# Substitutions in a minibinder against a bacterial DUF3305 protein

The binder covers a stretch of β-strands and adjoining loops on its target, a bacterial DUF3305 domain-containing protein. Much of this surface is hydrophobic, made of isoleucine, leucine and phenylalanine side chains, with polar and acidic groups around it.

Target sequence: MEGVFLKSGSNNITLHVAVLLQRFKIDNPWITEKWQAIGVIPTKENVEQTNEITLISNINNEPIYQYDGFILELVRDELDSYYQNLVSDNASIFVVCREDDDNRPNPFLVTLSYDEAAIYMETDETVYAMAIDIQIYQTIERFVLENYKPEKRKKRKLVKGTAGEHYQKMSVYE

Starting design, an 82-residue minibinder: MKTKEDAVKNKEELEKLIEQLLEPFKAYIQNDSLSRKEERELQGVLIAAIRFFYVESDDYEDIEKSETLQKKARKVLKIVNQ

The binder engages the target through two helices. On the first, F25, K26 and I29 gather around the target's F24. On the second, R40 and Q43 form hydrogen bonds with the target, while I47, I50, Y54 and V55 lie along its strands.

All structures and binding changes here are computed by a structure prediction model, not measured. Each round modifies the running best and is compared with it.

## Round 1: K26R and E56F

With K26R and E56F together, the binder is predicted to bind far more weakly. K26, on the first helix, originally rests against the target's F24 and forms a salt bridge with its E62. The binder's loop residue E56 only grazes the target's Q135. The variant cannot be placed reliably, so its contacts are unknown. Arginine keeps the charge but changes its shape, and phenylalanine replaces an acid with a bulky ring; either could be responsible.

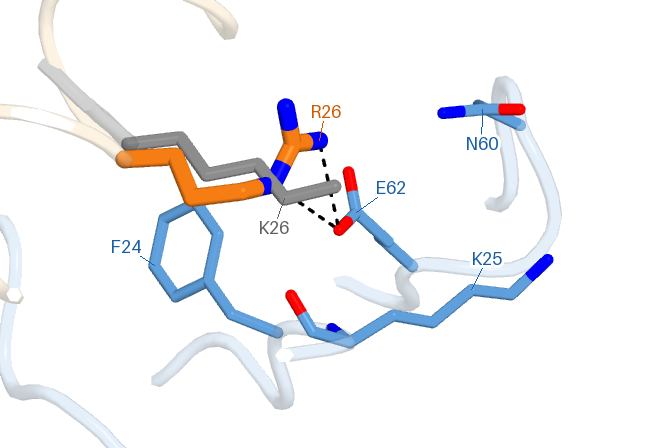
K26R beside the target's F24, K25 and E62, with the old side chain gray, the new one orange and target residues blue. Only one of the repeated predictions is pictured each time, with dashes for its possible hydrogen bonds; the text goes by what most predictions agree on, which may be fewer bonds.

## Round 2: E19R

E19R leaves predicted affinity about the same, and the starting design remains the running best. Glutamate and arginine at this first-helix position both lean on the target's I59. That contact probably uses the hydrocarbon stem they share, which would explain why reversing the charge matters little.

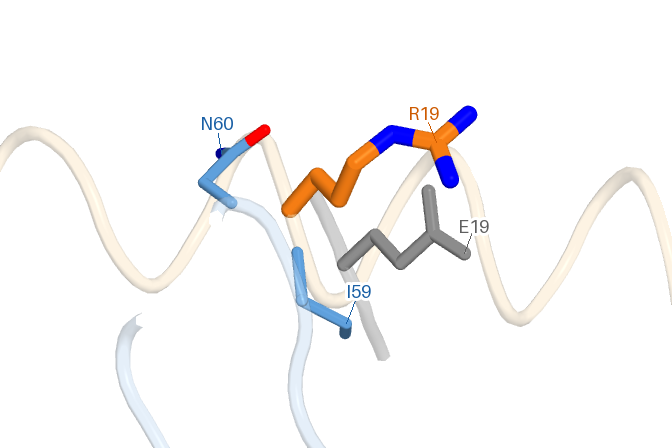
E19R with the target's I59 and N60.

## Round 3: E56D

E56D comes out level in the prediction and is not kept. The shorter acid gives up a marginal touch on the target's Q135, and the binder's I47 loses contact with the target's D133. Neither contact appears to contribute much here.

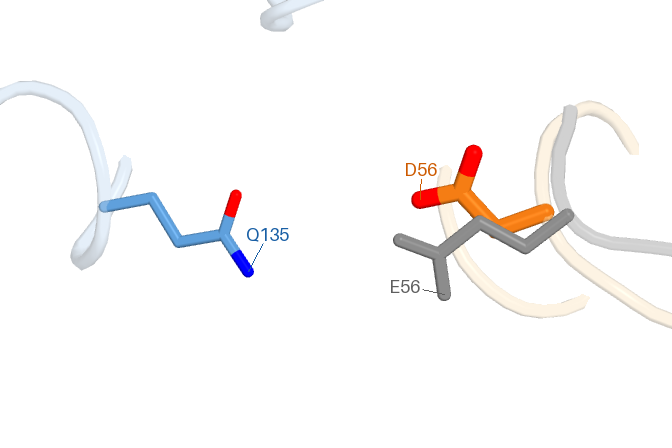
E56D near the target's Q135.

## Round 4: L22F and K26S

Predicted affinity decreases with L22F and K26S, so both are dropped. On the first helix, L22 only brushes the target's Q22 and I64, whereas phenylalanine settles against its I59 and I64. Serine at binder position 26 still meets the target's F24, but a hydrogen bond replaces the salt bridge to E62. The binder's I47 also shifts from the target's A131 and D133 toward I38. Losing the charge pair may outweigh the added packing, though the two effects cannot be separated.

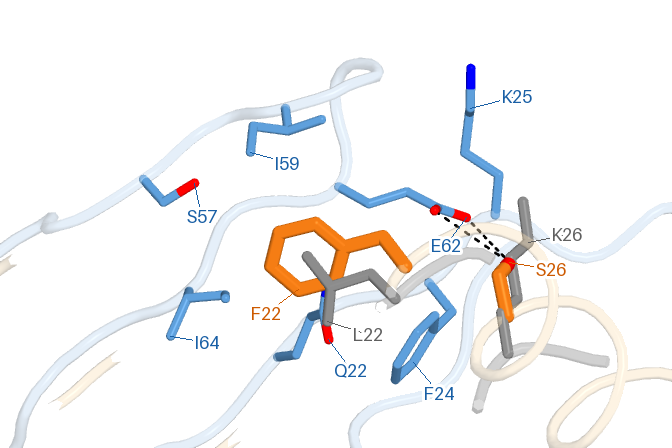
L22F and K26S with the target's Q22, F24, I59, E62 and I64.

## Round 5: R40H and Q43V

The pair R40H and Q43V comes out far behind in the prediction and is discarded. Both sit on the second helix. R40 hydrogen-bonds to the target's N90, S92 and A91 backbone, and Q43 to the backbone of its I38 and A131. No trustworthy arrangement emerges for the variant. Histidine has less reach than arginine and valine's side chain cannot hydrogen-bond, but this round alone cannot assign the loss.

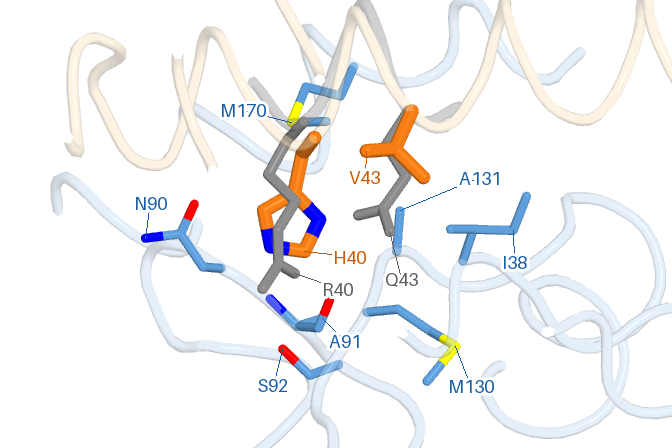
R40H and Q43V with the target's I38, N90, A91, S92, M130 and A131.

## Round 6: Q30E and R51K

With Q30E and R51K, predicted affinity increases, and this variant becomes the running best. On the first helix, E30 keeps the contact with the target's I26 but loses the hydrogen bond Q30 makes to the target's K25 backbone. On the second, K51 retains arginine's contact with the target's I41 and salt bridge to D133, leaves P42, and now hydrogen-bonds to Q135. The binder's I47 trades the target's D133 for I38.

Lysine's compact charged tip may suit the space between the target's D133 and Q135, and glutamate may benefit from the target's nearby K25. Neither substitution can take the credit alone.

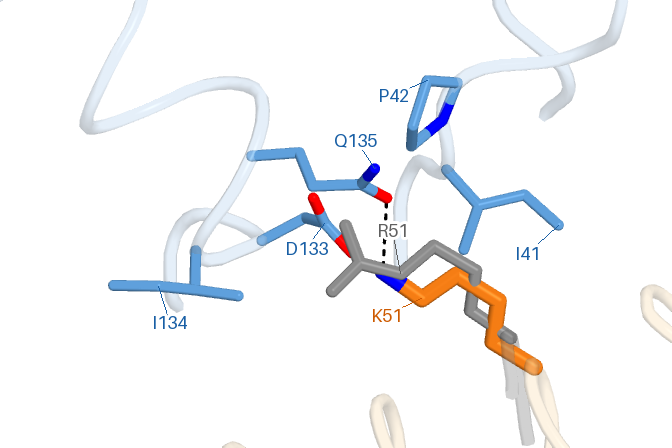
R51K with the target's I41, P42, D133 and Q135.

## Round 7: R36Y

R36Y makes no appreciable difference to predicted binding and is set aside. On the second helix, R36 lies against the target's N90, while tyrosine only skims N90, T162 and E165. The binder's Q43 also loses its hydrogen bond to the target's I38 backbone. Position 36 seems peripheral, with little need for a positive charge.

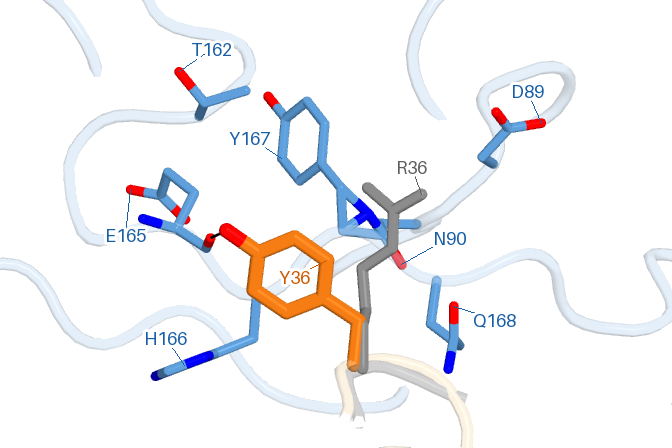
R36Y with the target's D89, N90, T162 and E165.

## Round 8: D32H

The D32H variant is predicted to bind far more weakly and is not carried forward. D32 sits in the loop between the two contacting helices and has no persistent contact with the target. The histidine variant's placement is uncertain, so contacts do not explain the result. Aspartate often stabilizes turns through hydrogen bonds to nearby backbone, and it may help position the helices here.

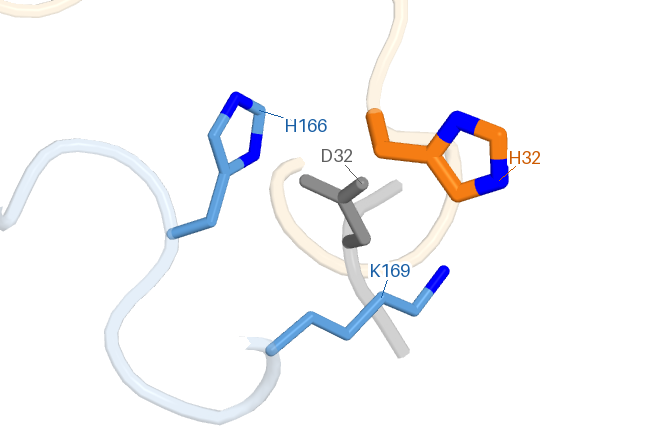
D32H, laid onto the earlier design's pose, near the target's H166 and K169.

## Round 9: I47L

I47L comes out ahead in the prediction and joins E30 and K51 in the running best. In the middle of the second helix, isoleucine touches the target's I38, G39 and A131. Leucine keeps I38 and G39, lets go of A131, and reaches I41 and D133. The binder's R40 gains packing against the target's N90, and its Y54 against the target's I59, while Q43 loses its hydrogen bond to the target's I38 backbone.

The two side chains are the same size, so shape is the likely cause. Leucine branches farther from the backbone, which may fit the shallow surface over the target's G39, and it also favors a helix more than isoleucine does.

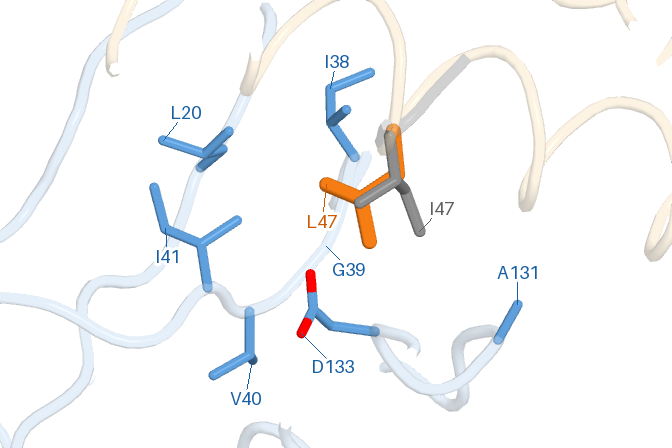
I47L with the target's I38, G39, I41, A131 and D133.

## Round 10: V8E and E39L

Predicted affinity holds roughly steady with V8E and E39L, and neither is retained. These positions, on the first and second helices respectively, make no lasting target contact before or after. Elsewhere, the binder's L22 picks up the target's F24, R40 loses its bond to the target's A91 backbone, and Q43 loses its packing against the target's A131. These rearrangements appear minor or offsetting.

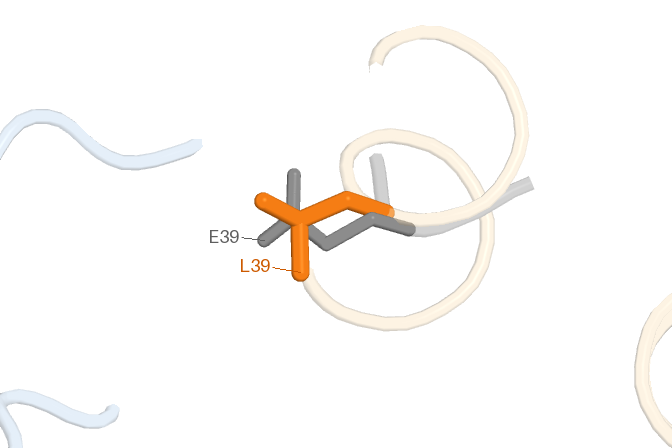
E39L, with no target residue close enough to be drawn.

## Round 11: K26N and Y54Q

Combining K26N and Y54Q sharply decreases predicted affinity, so the running best stands. Asparagine at position 26 keeps the target's F24 but loses the E62 salt bridge and a bond to the K25 backbone, hydrogen-bonding to Q36 instead. Late in the second helix, Y54 covers the target's I56, S57 and I59 and hydrogen-bonds to S57. Glutamine keeps only I56 and bonds to the target's Q66.

The whole binder shifts. Its E15, I18 and L22 find new contacts, but F25, L47 and V55 lose the target's F24, I38 and I41, respectively. Removing a charge pair and a broad aromatic surface together plausibly unseats the hydrophobic face.

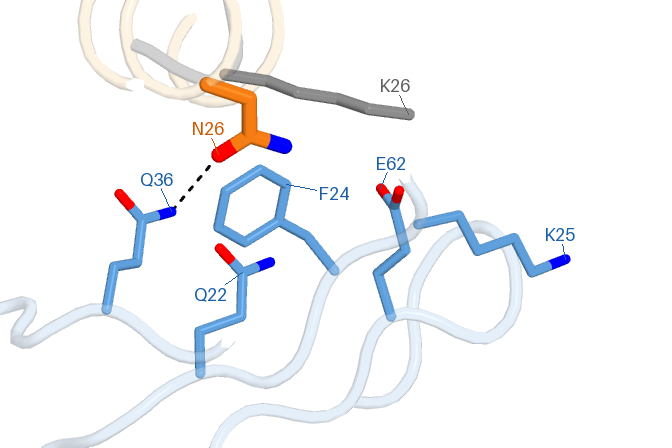
K26N with the target's F24, K25, Q36 and E62.

## Round 12: R40K

R40K ties with the running best in the prediction and is not adopted. Arginine hydrogen-bonds to the target's S92 and the backbone of N90 and A91, whereas lysine makes only glancing contact with D89, N90 and A131. Those hydrogen bonds seem to add little, perhaps because water can satisfy the same groups.

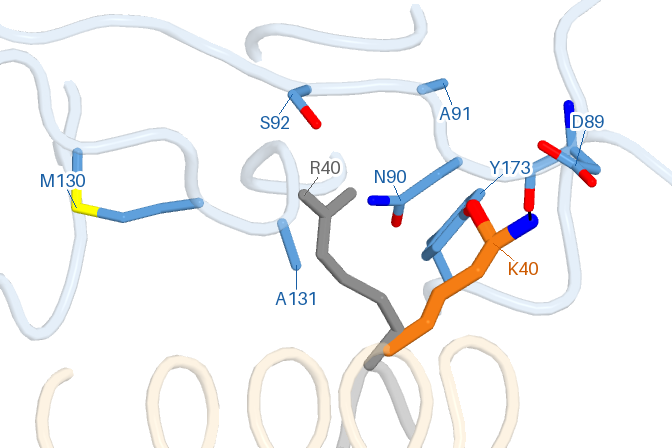
R40K with the target's D89, N90, A91, S92 and A131.

## Round 13: R40Q

With R40Q, predicted affinity is again essentially unchanged, and arginine stays. Glutamine rests on the target's N90 and keeps the bond to its A91 backbone, so a positive charge appears unnecessary. This tolerance casts suspicion on Q43V in round 5, although histidine at position 40 is never tested alone.

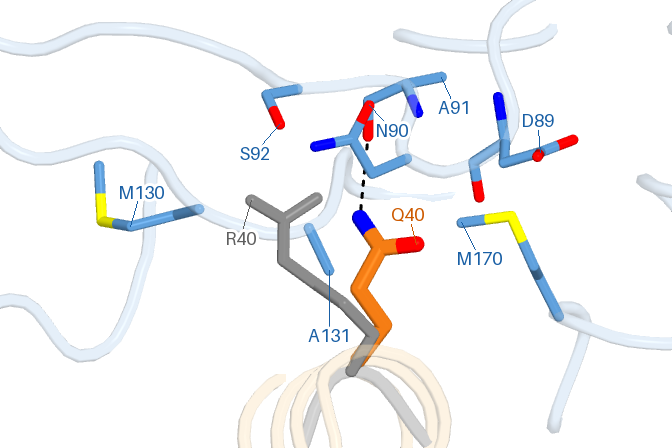
R40Q with the target's N90, A91, S92 and A131.

## Round 14: Q43L

Q43L falls far behind in the prediction and is dropped. Q43 fits against the target's M130 and A131 and hydrogen-bonds to the A131 backbone, while leucine hardly reaches A131. The binder's R36 and L47 also lose the target's N90 and I38, respectively. Exposed target backbone probably needs a polar partner here, which neither leucine nor the earlier valine can supply.

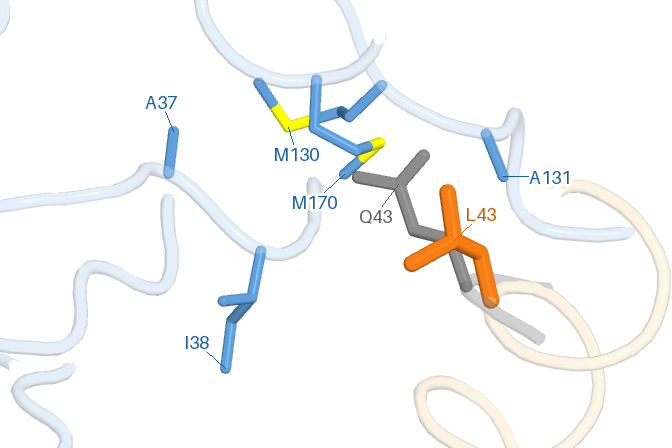
Q43L with the target's I38, M130 and A131.

## Round 15: K2A and E56D

K2A with E56D is predicted to bind about as tightly as the running best, which is retained. Position 2, near the binder's N-terminus, stays clear of the target, and aspartate at 56 again loses the faint touch on the target's Q135. The binder's K51 also loses its salt bridge to the target's D133 and hydrogen bond to Q135. This cautions against attributing the gain in round 6 to those bonds.

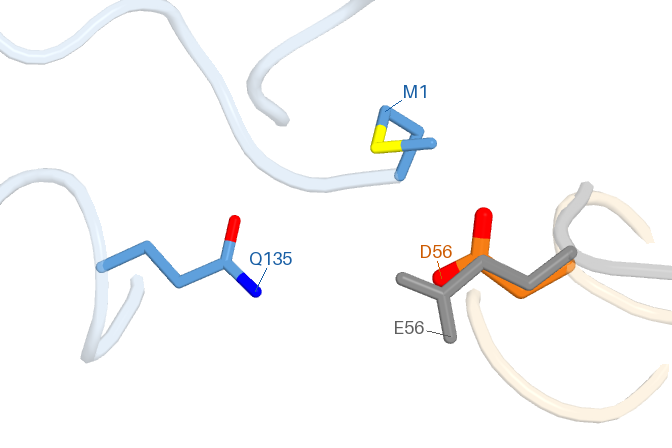
E56D with the target's M1 and Q135.

## Round 16: K26L and K51R

Predicted affinity drops steeply with K26L and K51R, and both are discarded. The variant has no dependable placement from which to read contacts. Leucine at 26 cannot form a salt bridge with the target's E62. Arginine at 51 already pairs with the target's D133 in the starting design, so K26L is the likelier cause, though it is not isolated.

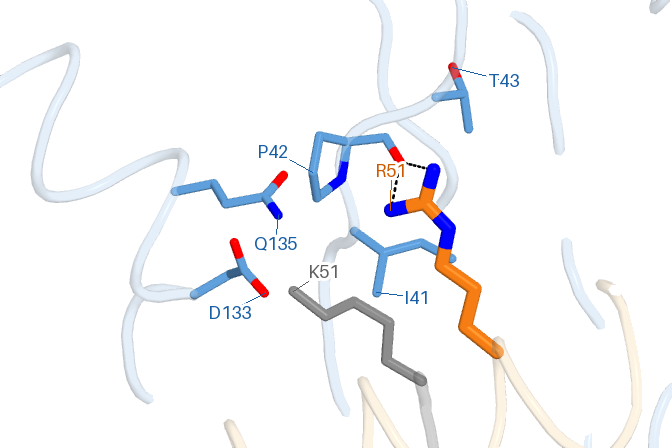
K51R with the target's I41, P42, D133 and Q135.

## The final design

The best design overall carries Q30E, I47L and R51K. It is predicted to bind far more tightly than the starting design, and its interface is modelled with confidence.

Final sequence: MKTKEDAVKNKEELEKLIEQLLEPFKAYIENDSLSRKEERELQGVLLAAIKFFYVESDDYEDIEKSETLQKKARKVLKIVNQ

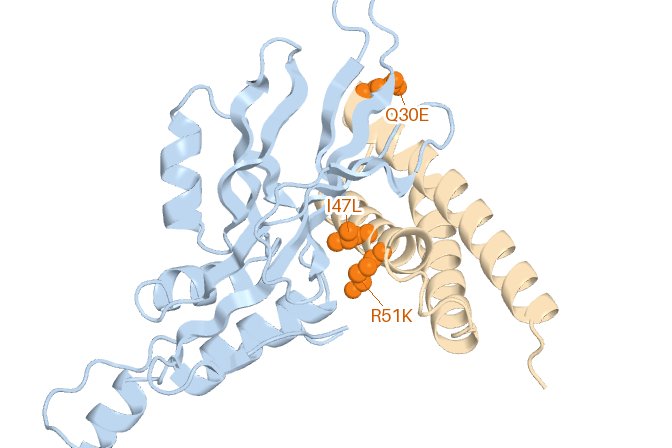
The whole final complex, with the target pale blue, the binder pale orange and side chains that differ from the start as orange spheres.

## What this target wants from a binder

The predictions favor a hydrophobic face with a few well-placed polar groups. On the second helix, leucine is preferred over isoleucine at 47, where it spans the target's I38, G39 and I41. Glutamine at 43 supplies a hydrogen bond to the target's A131 backbone. The binder's I50, Y54 and V55 extend the face over the target's I64, I56 and I41, respectively.

On the first helix, F25 and I29 cover the target's F24, and lysine at 26 pairs with the target's E62. Every variant replacing that lysine, even with arginine, comes out behind in the prediction, though each carries a second substitution. Glutamate at 30 and lysine at 51 are favored as a pair. Binder positions 2, 8, 19, 36, 39 and 40 accept some variation, and 56 accepts either acid.

The predictions argue against hydrophobic side chains at 43 and histidine in place of the loop's D32, and, less conclusively, against giving up K26 or the aromatic ring of Y54.